User: The target is orotate phosphoribosyltransferase from Streptomycetaceae: MNPPATAPFAEKIATVAYRPGPYRLPDGGTLDNYFDPYRLAGDPQLLTETAAALAELLPAGTEALAGPALAGVPLVTAVSLHTGLPAAFLRPAPKDHGTWQQIEGADLAGRRTVLLDDTARSGTSLLRSARLLRIGGALVGTAVCVLDRDAGATALLADHHLVLRALVRDPDGAR

The starting minibinder is: MKEMSDKDLDAFEKIANRINEMHANGEITKKELKAGFRLFPVYVKELPGKEVNITAEDVIEEVRRR

Backbone model:
């Protein structure tokens, strides 16, 4: 199933969420732009439209949604509201009181769960999220993101039995 | 709070996969599957930085004992 994003929709995402550069990196380099998922999440109309588009990328038989805090939470919530699917959220770190856990929200044990997040570059963050969800009992075979920077995530995730789908594919570029 | 190492992730993911496999194969019920994944974080809390000696079968045995 092809992603629903068209060139006009991809341009709408870029208009709202790409921050034009230059932006200074801690190591002294610059970026011409970067994707700010909070500008997308803070725009109610665009978030609603993005959730509908992300929902079209979900495999048949999806039973639950999950995503990491912070940037994944608005996306998971919006897609959950759109689809009626239960939602779960990964904390950045496990709780330090009560029982140890890193997954909040819906019970994922044995459920076919799609991992949602804003951006994929190398895929290491997505992979870690998927593995933590699997430890919690989720059956995770697909990750869906808004932006794929085409910087290695597809290959890394495939090595770990994850298919990556994205609304927008926009490789990082140097100027 | 301790972050799981790659070795911890490997060990815990194998156990979780086995619990799900036991359910898929009819070896445990859905109720036991859910109880197993409610119990498993207790082991995960106690094990990072230690050698992992538990199995999926140990988790389910404890579920059945309760």
């Amino acid at each position: 199933m092809n992603p629903p994003a068209t060139a006009p929709f991809a341009e709408k995402i870029a208009t709202v969420a790409y921050r034009p550069g230059p932006y200074r990196l801690p190591d002294g380099g610059t970026l011409d732009n970067y994707f700010d998922p909070y500008r997308l999440a803070g725009d109610p109309q665009l978030l609603t439209e993005t959730a509908a588009a992300l929902a079209e990328l979900l495999p048949a038989g999806t039973e639950a949604l999950a995503g990491p805090a912070l940037a994944g939470v608005p996306l998971v919530t919006a897609v959950s509201l759109h689809t009626g699917l239960p939602a779960a959220f990964l904390r950045p770190a496990p709780k330090d009181h009560g029982t140890w856990q890193q997954i909040e929200g819906a019970d994922l044990a044995g459920r076919r769960t799609v991992l949602l997040d804003d951006t994929a570059r190398s895929g290491t963050s997505l992979l870690r999220s998927a593995r933590l969800l699997r430890i919690g009992g989720a059956l995770v075979g697909t990750a869906v993101c808004v932006l794929d920077r085409d910087a290695g995530a597809t290959a890394l995730l495939a090595d770990h039995h994850l298919v990556l789908r994205a609304l927008v594919r926009d490789p990082d570029g140097a100027r | 709070m301790k972050e799981m190492s790659d070795k911890d992730l490997d060990a815990f993911e194998k156990i979780a996969n086995r619990i799900n496999e036991m359910h898929a194969n009819g070896e445990i019920t859905k109720k036991e599957l859910k109880a197993g994944f409610r119990l498993f974080p207790v082991y995960v809390k106690e094990l990072p930085g230690k050698e992992v000696n538990i199995t999926a079968e140990d988790v389910i045995e404890e579920v059945r004992r309760r």

Advisor: All structures and binding effects here, however plausible, are computed rather than measured.

User: Choose one label for tyrosine in place of the binder's Leu33: beneficial, detrimental or neutral.

Advisor: Strongly detrimental, by prediction. Leu33, in the second helix, only grazes the target's Ala109 and Gly110. Tyrosine presses against both and hydrogen-bonds to the target backbone, but binder Met4 loses target Ile135 and binder Asn20 loses target Leu139. The larger ring may disturb the fit elsewhere.

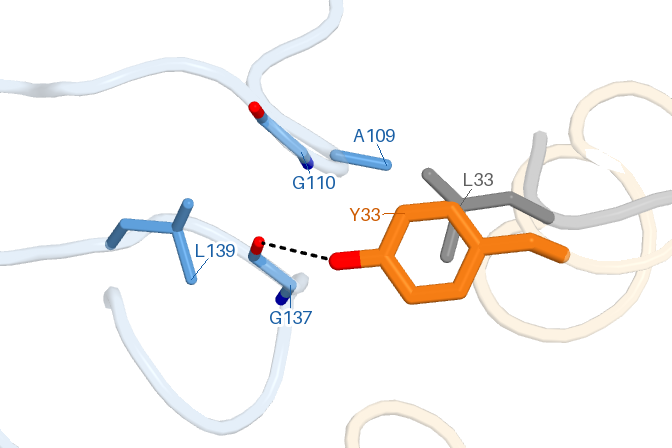
Tyrosine in place of Leu33 near Ala109, Gly110, Gly137 and Leu139, with the old side chain gray, the new one orange and target residues blue. In every panel, a dashed line is a polar contact in that particular model; the text follows the consensus of the predictions, so the two can differ.

User: How does alanine in place of Pro41 stack up against the starting design?

Advisor: Ahead in predicted binding, so it becomes the current lead. Proline, in the second helix, hardly reaches the target's Trp100, whereas alanine forms a backbone-to-backbone hydrogen bond with it. Binder Val42 and Val44 also gain contact with target Thr99 and Ile135, respectively. Removing proline's ring frees a backbone NH and may let the helix settle closer.

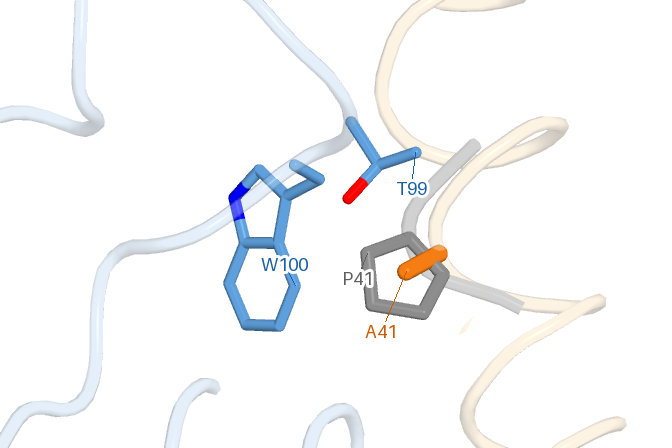
Alanine in place of Pro41, with target Thr99 and Trp100.

User: Is predicted binding lost with tyrosine in place of Ala16?

Advisor: Yes, predicted binding declines. This first-helix alanine rests against the target's Ile135. Tyrosine instead reaches target Arg134, Leu139 and Val140, and the binder shifts, costing its Asn20 a hydrogen bond to target Gly137. The ring seems too large for the original fit.

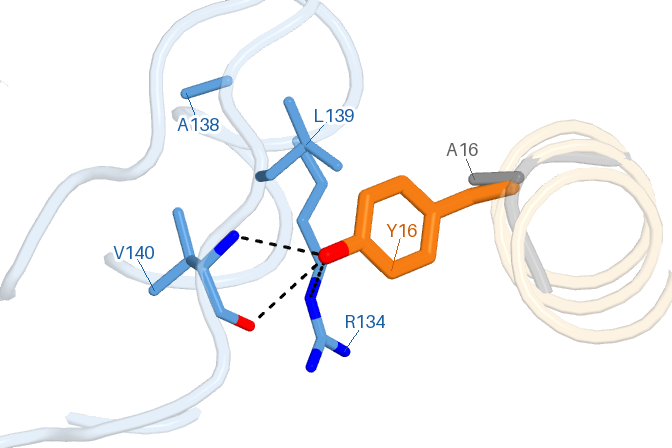
Tyrosine in place of Ala16 near target Arg134, Leu139 and Val140, with the old binder laid onto the new pose.

User: True or false: tyrosine in place of Leu9 would cost the binder some of its predicted binding.

Advisor: True, a loss is predicted. Leu9, in the first helix, touches the target's Leu132, and tyrosine adds Arg131 and Ile135. However, the binder's Ala41 hydrogen bond and Val42 contact with the target's Thr99–Trp100 loop disappear, which may outweigh the local gain.

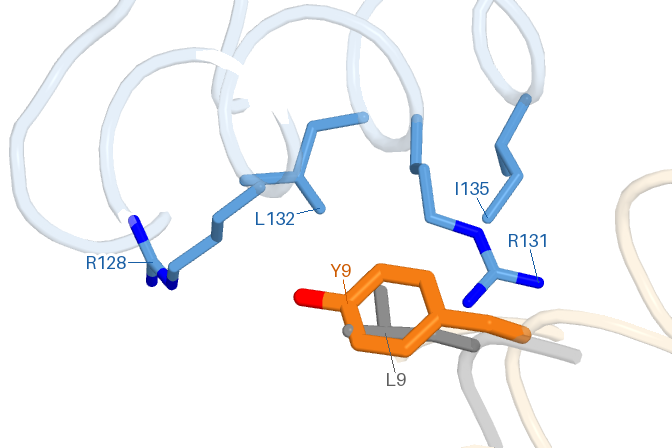
Tyrosine in place of Leu9, with target Arg128, Arg131, Leu132 and Ile135.

User: Classify the effect on computed affinity of glutamate in place of Asp6, tryptophan in place of Glu13, leucine in place of Asn20 and glutamate in place of Lys45, together.

Advisor: Severely detrimental in the prediction, with no reliable placement of the binder. In the current lead, Glu13 forms salt bridges with target Arg131 and Arg134, Asn20 hydrogen-bonds to target Gly137, and Lys45 to the backbone of target Lys95 and Asp96. The replacements suit those roles poorly, but none can be blamed alone.

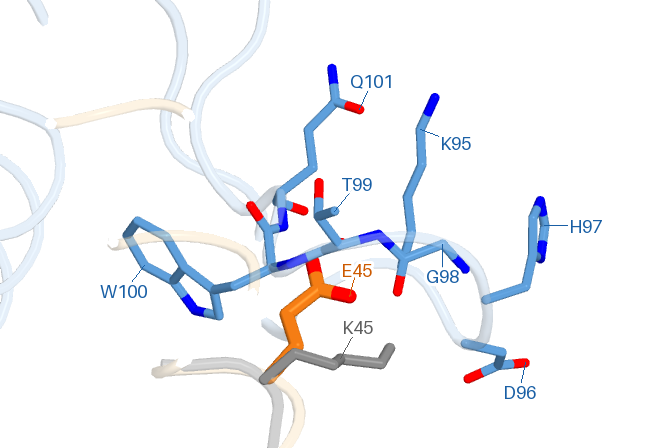
Glutamate in place of Lys45 near target Lys95 through Gln101, with the variant laid onto the earlier pose.

User: Might a variant be expected to bind more poorly with serine in place of Glu3, valine in place of Asp10, glutamate in place of Phe37 and arginine in place of Phe40?

Advisor: Yes, much poorer binding is expected. Binder positions 3 and 10 lose their salt bridges to target Arg128 and Arg131, and position 37 keeps only target Gly136. Arg40 hydrogen-bonds to the backbone of target Ile135 and binder Asp6 picks up Arg128, but the contacts that came with Ala41 vanish. The individual effects cannot be separated.

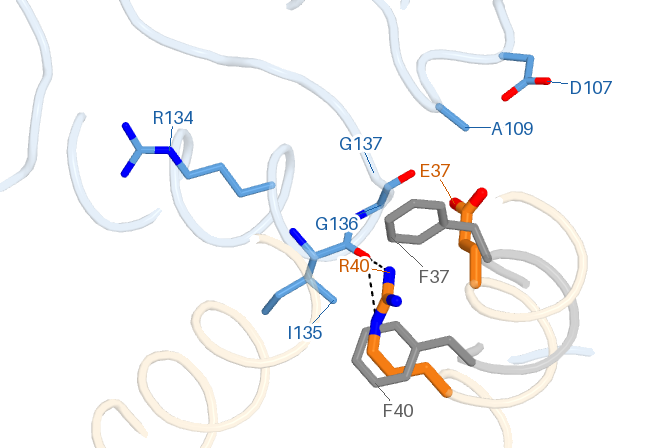
Glutamate in place of Phe37 and arginine in place of Phe40, with target Ala109, Ile135, Gly136 and Gly137.

User: Which label fits tyrosine in place of Phe12: beneficial, detrimental or neutral?

Advisor: Detrimental, according to the prediction. Either ring lies against the target's Ile135 from the first helix, so the contacts do not explain the decline. Possibly the added hydroxyl is unwelcome in nonpolar surroundings.

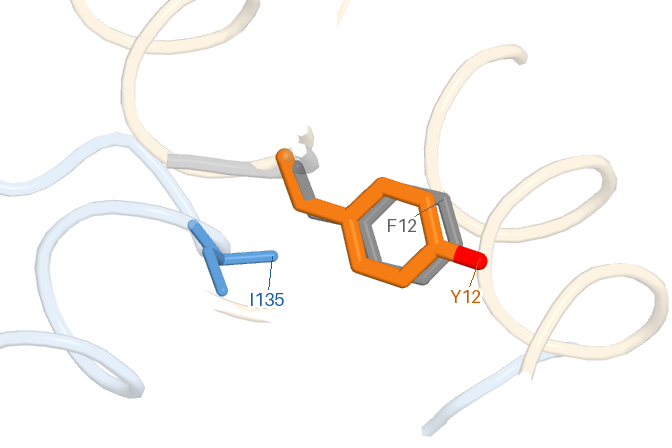
Tyrosine in place of Phe12, beside target Ile135.

User: How does valine in place of Leu33 compare with the current lead?

Advisor: It falls behind in modelled binding. The shorter side chain brushes only the target's Gly110, and binder Val42 loses target Thr99. Since tyrosine also fares badly here, leucine's size and shape may matter despite its light contact.

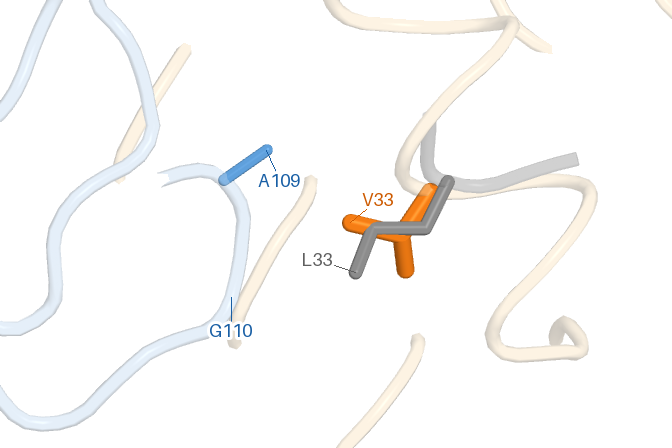
Valine in place of Leu33, with target Ala109 and Gly110.

User: Is modelled binding lost with serine in place of Ala16, glutamate in place of Leu33, leucine in place of Phe37 and tryptophan in place of Lys45?

Advisor: Yes, predicted binding drops sharply, and the binder moves. Ser16 trades target Ile135 for a hydrogen bond to Arg134's backbone, while Trp45 touches target Gln101 instead of the stretch from Lys95 to Trp100. The binder's Asn20 and Ala41 hydrogen bonds go too. New salt bridges elsewhere apparently cannot compensate, and no single cause stands out.

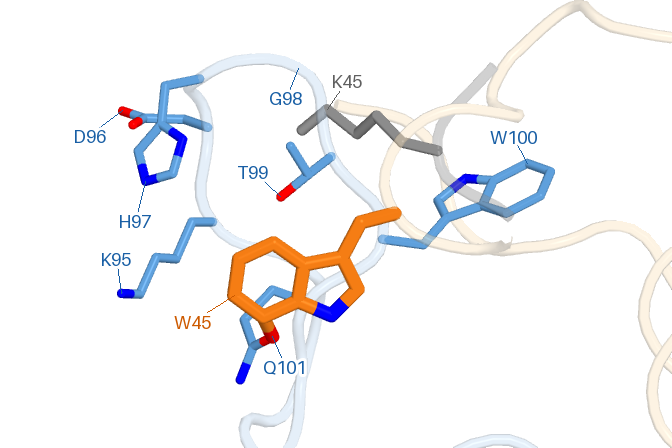
Tryptophan in place of Lys45, with target Lys95 through Gln101.

User: True or false: methionine in place of Ala16 would weaken predicted binding.

Advisor: True, and the predicted loss is large, leaving no trustworthy bound structure. Methionine is nonpolar like alanine but much longer. Together with the tyrosine result, this suggests little spare room against the target's Ile135.

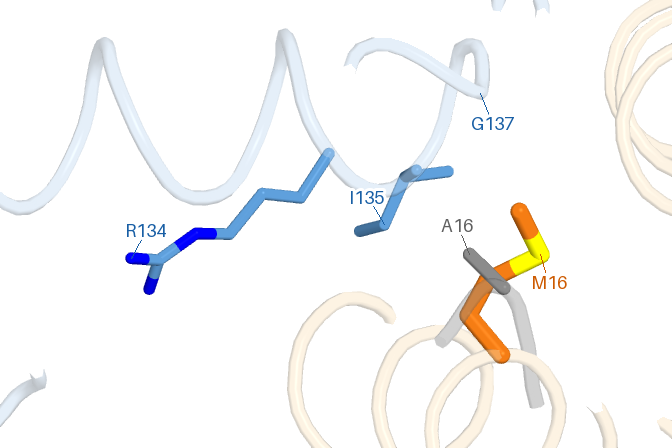
Methionine in place of Ala16, with target Arg134, Ile135 and Gly137.

User: Is it enhancing, neutral or detrimental to have leucine in place of Met4, tyrosine in place of Lys45, valine in place of Pro48 and alanine in place of Glu61?

Advisor: Enhancing for predicted affinity, and all are carried forward as the current lead. Tyr45 hydrogen-bonds to target Asp96 and lies along Gly98, Thr99 and Trp100, a loop that plausibly suits a flat ring with a polar tip. Leu4 keeps target Trp100 but loses Ile135, and binder Met1 gains Trp100. Positions 48 and 61 make no lasting target contact. Tyr45 is an appealing explanation, but this variant does not isolate it.

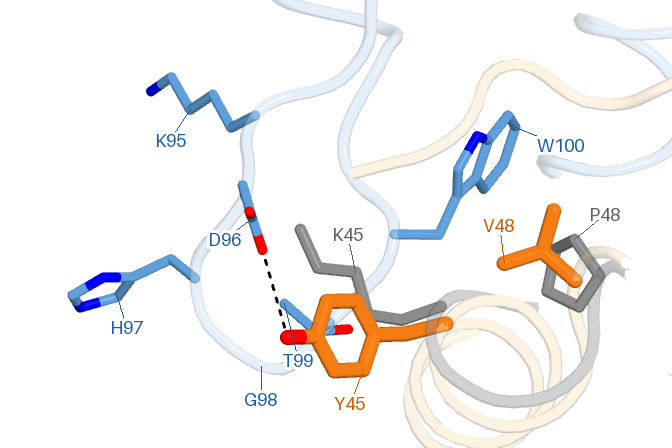
Tyrosine in place of Lys45 and valine in place of Pro48, with target Lys95 through Trp100.

User: Might predicted binding be poorer with aspartate in place of Leu9, glutamate in place of Asp10, asparagine in place of Lys34 and leucine in place of Tyr45?

Advisor: Yes, it is expected to be far poorer. Asp9 gains a salt bridge to target Arg128 but gives up the nonpolar contact with Leu132. Leu45 still covers the target loop, yet cannot hydrogen-bond to Asp96 through its side chain. Glu10 preserves the bridge to target Arg131, and position 34 stays marginal. Positions 9 and 45 are suspects, though neither substitution is tested alone.

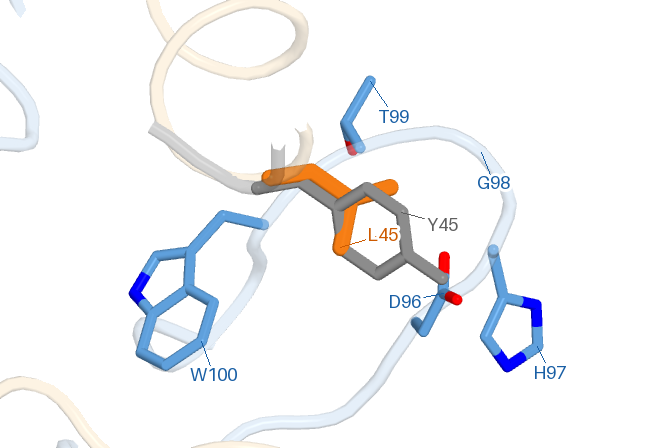
Leucine in place of Tyr45, with target Asp96 through Trp100.

User: Pick a label for leucine in place of Glu13, tryptophan in place of Phe37, histidine in place of Phe40 and tryptophan in place of Tyr45.

Advisor: Heavily detrimental, as modelled, with no dependable binding position. Leucine cannot make Glu13's salt bridges to target Arg131 and Arg134, and the tryptophans add bulk where the earlier rings already meet the target. Any of these changes could contribute.

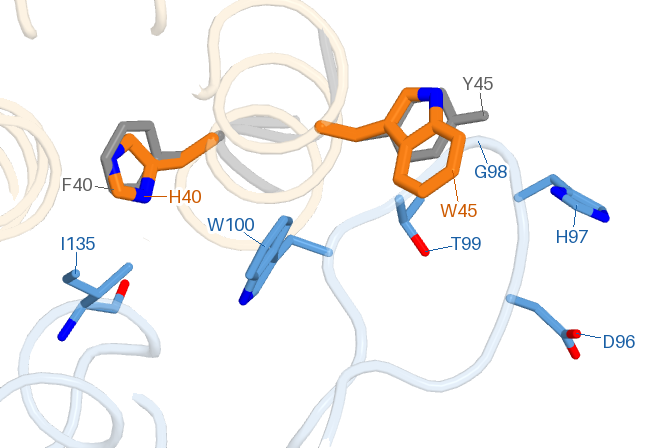
Tryptophan in place of Tyr45 and histidine in place of Phe40, with target Asp96 through Trp100 and Ile135.

User: Where does asparagine in place of Phe37 stand against the current lead?

Advisor: Roughly level in predicted binding, so the lead stays. Phe37, in the second helix, covers target Ala109, Gly136 and Gly137, whereas asparagine keeps only Ala109. The ring therefore seems dispensable.

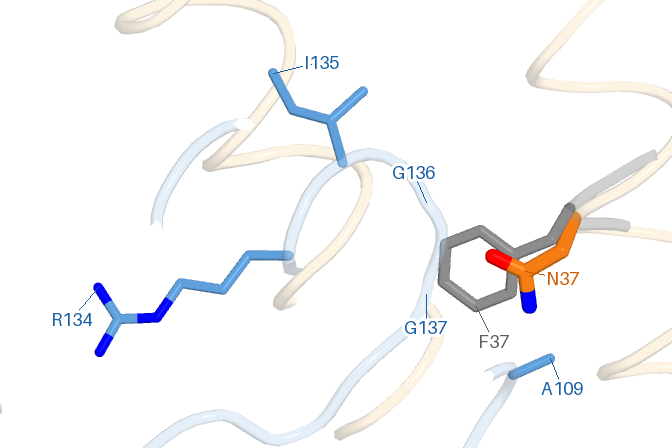
Asparagine in place of Phe37, with target Ala109, Gly136 and Gly137.

User: Is computed binding lost with valine in place of Met1, proline in place of Phe12, leucine in place of Phe37 and glutamate in place of Phe40?

Advisor: Yes, the predicted loss is severe, and the complex becomes uncertain. Met1 normally touches target Pro94, Asp96 and Trp100. Proline removes the ring that meets target Ile135 and may distort the first helix, while Glu40 introduces charge near that same isoleucine. The cause remains unresolved.

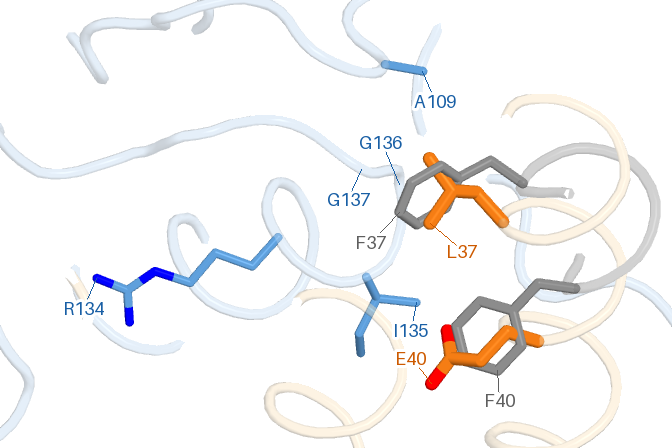
Leucine in place of Phe37 and glutamate in place of Phe40, with target Ala109 and Arg134 through Gly137.

User: True or false: it costs predicted binding to have glutamine in place of Glu3, isoleucine in place of Leu9, arginine in place of Asn20 and histidine in place of Lys34.

Advisor: False; predicted binding is retained, and the current lead is kept. Gln3 hydrogen-bonds to the backbone of target Pro92, Arg20 to that of Arg134 and Ala138, and His34 to target Asp107. Ile9 keeps target Leu132 and spreads further along its helix. These richer contacts bring no evident net gain.

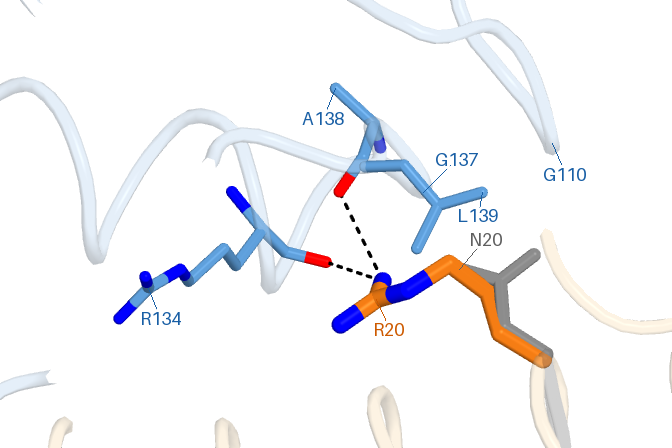
Arginine in place of Asn20, with target Arg134, Gly137, Ala138 and Leu139.

User: How would you classify tryptophan in place of Lys30, asparagine in place of Lys34, leucine in place of Arg38 and serine in place of Tyr45?

Advisor: Very detrimental to computed affinity, with no convincing docked arrangement. Binder positions 30, 34 and 38 only skim the target in the current lead, whereas Tyr45 spans the loop from target Asp96 to Trp100. Serine is probably too small for that role, though the other substitutions may share responsibility.

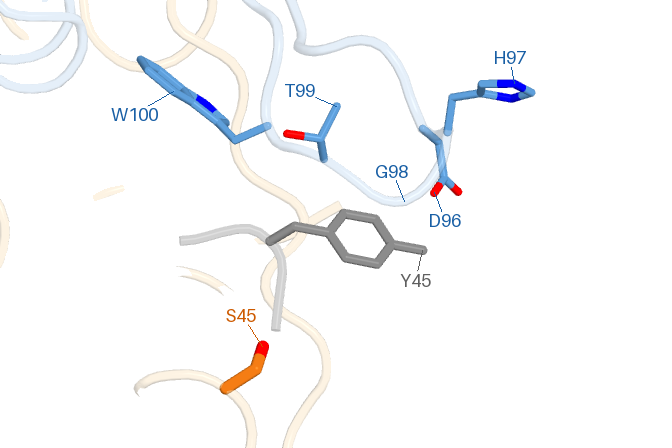
Serine in place of Tyr45 near target Asp96 through Trp100, with the variant laid onto the earlier pose.

User: Might the variant with methionine in place of Leu4 be expected to bind more poorly?

Advisor: No; predicted binding is similar, and leucine stays. The restored methionine keeps target Trp100 and the backbone hydrogen bond to Arg128, adding Leu132 and Ile135, while binder Met1 loses some contact with target Asp96. The earlier gain thus probably owes more to the substitutions that accompanied Leu4.

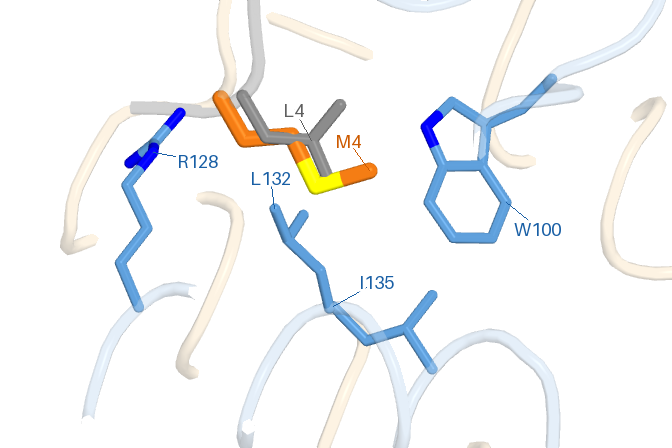
Methionine in place of Leu4, with target Trp100, Arg128, Leu132 and Ile135.

User: Which design is best overall, and what does this target want?

Advisor: The best carries Leu4, Ala41, Tyr45, Val48 and Ala61, and is predicted to bind far better than the start: MKELSDKDLDAFEKIANRINEMHANGEITKKELKAGFRLFAVYVYELVGKEVNITAEDVIAEVRRR

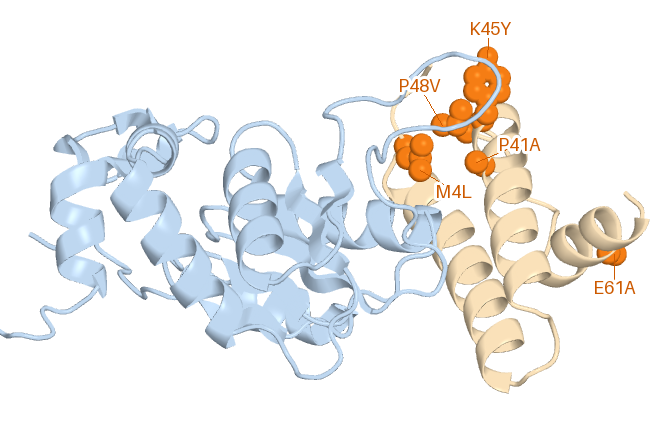
The final complex, with the target pale blue, the binder pale orange and side chains that differ from the start as orange spheres.

At the target's loop from Pro94 to Trp100, the predictions favor alanine over proline at binder position 41. The best design adds Met1, Val44 and a tyrosine at 45 that offers both a ring and a hydrogen bond, though its separate contribution is unknown. Leucine or methionine serves at 4.

Against the target's Leu132 and Ile135, they favor an aliphatic residue at binder position 9, phenylalanine at 12 and a small alanine at 16. Acidic side chains at 10 and 13 complement target Arg131 and Arg134, although their removal is tested only in combinations. Position 20 supplies a hydrogen bond to the target backbone, 33 prefers leucine, and 37 tolerates asparagine.

The predictions argue against bulk at 16, tyrosine at 9, 12 or 33, valine at 33, and new local contacts that come at the expense of the existing fit.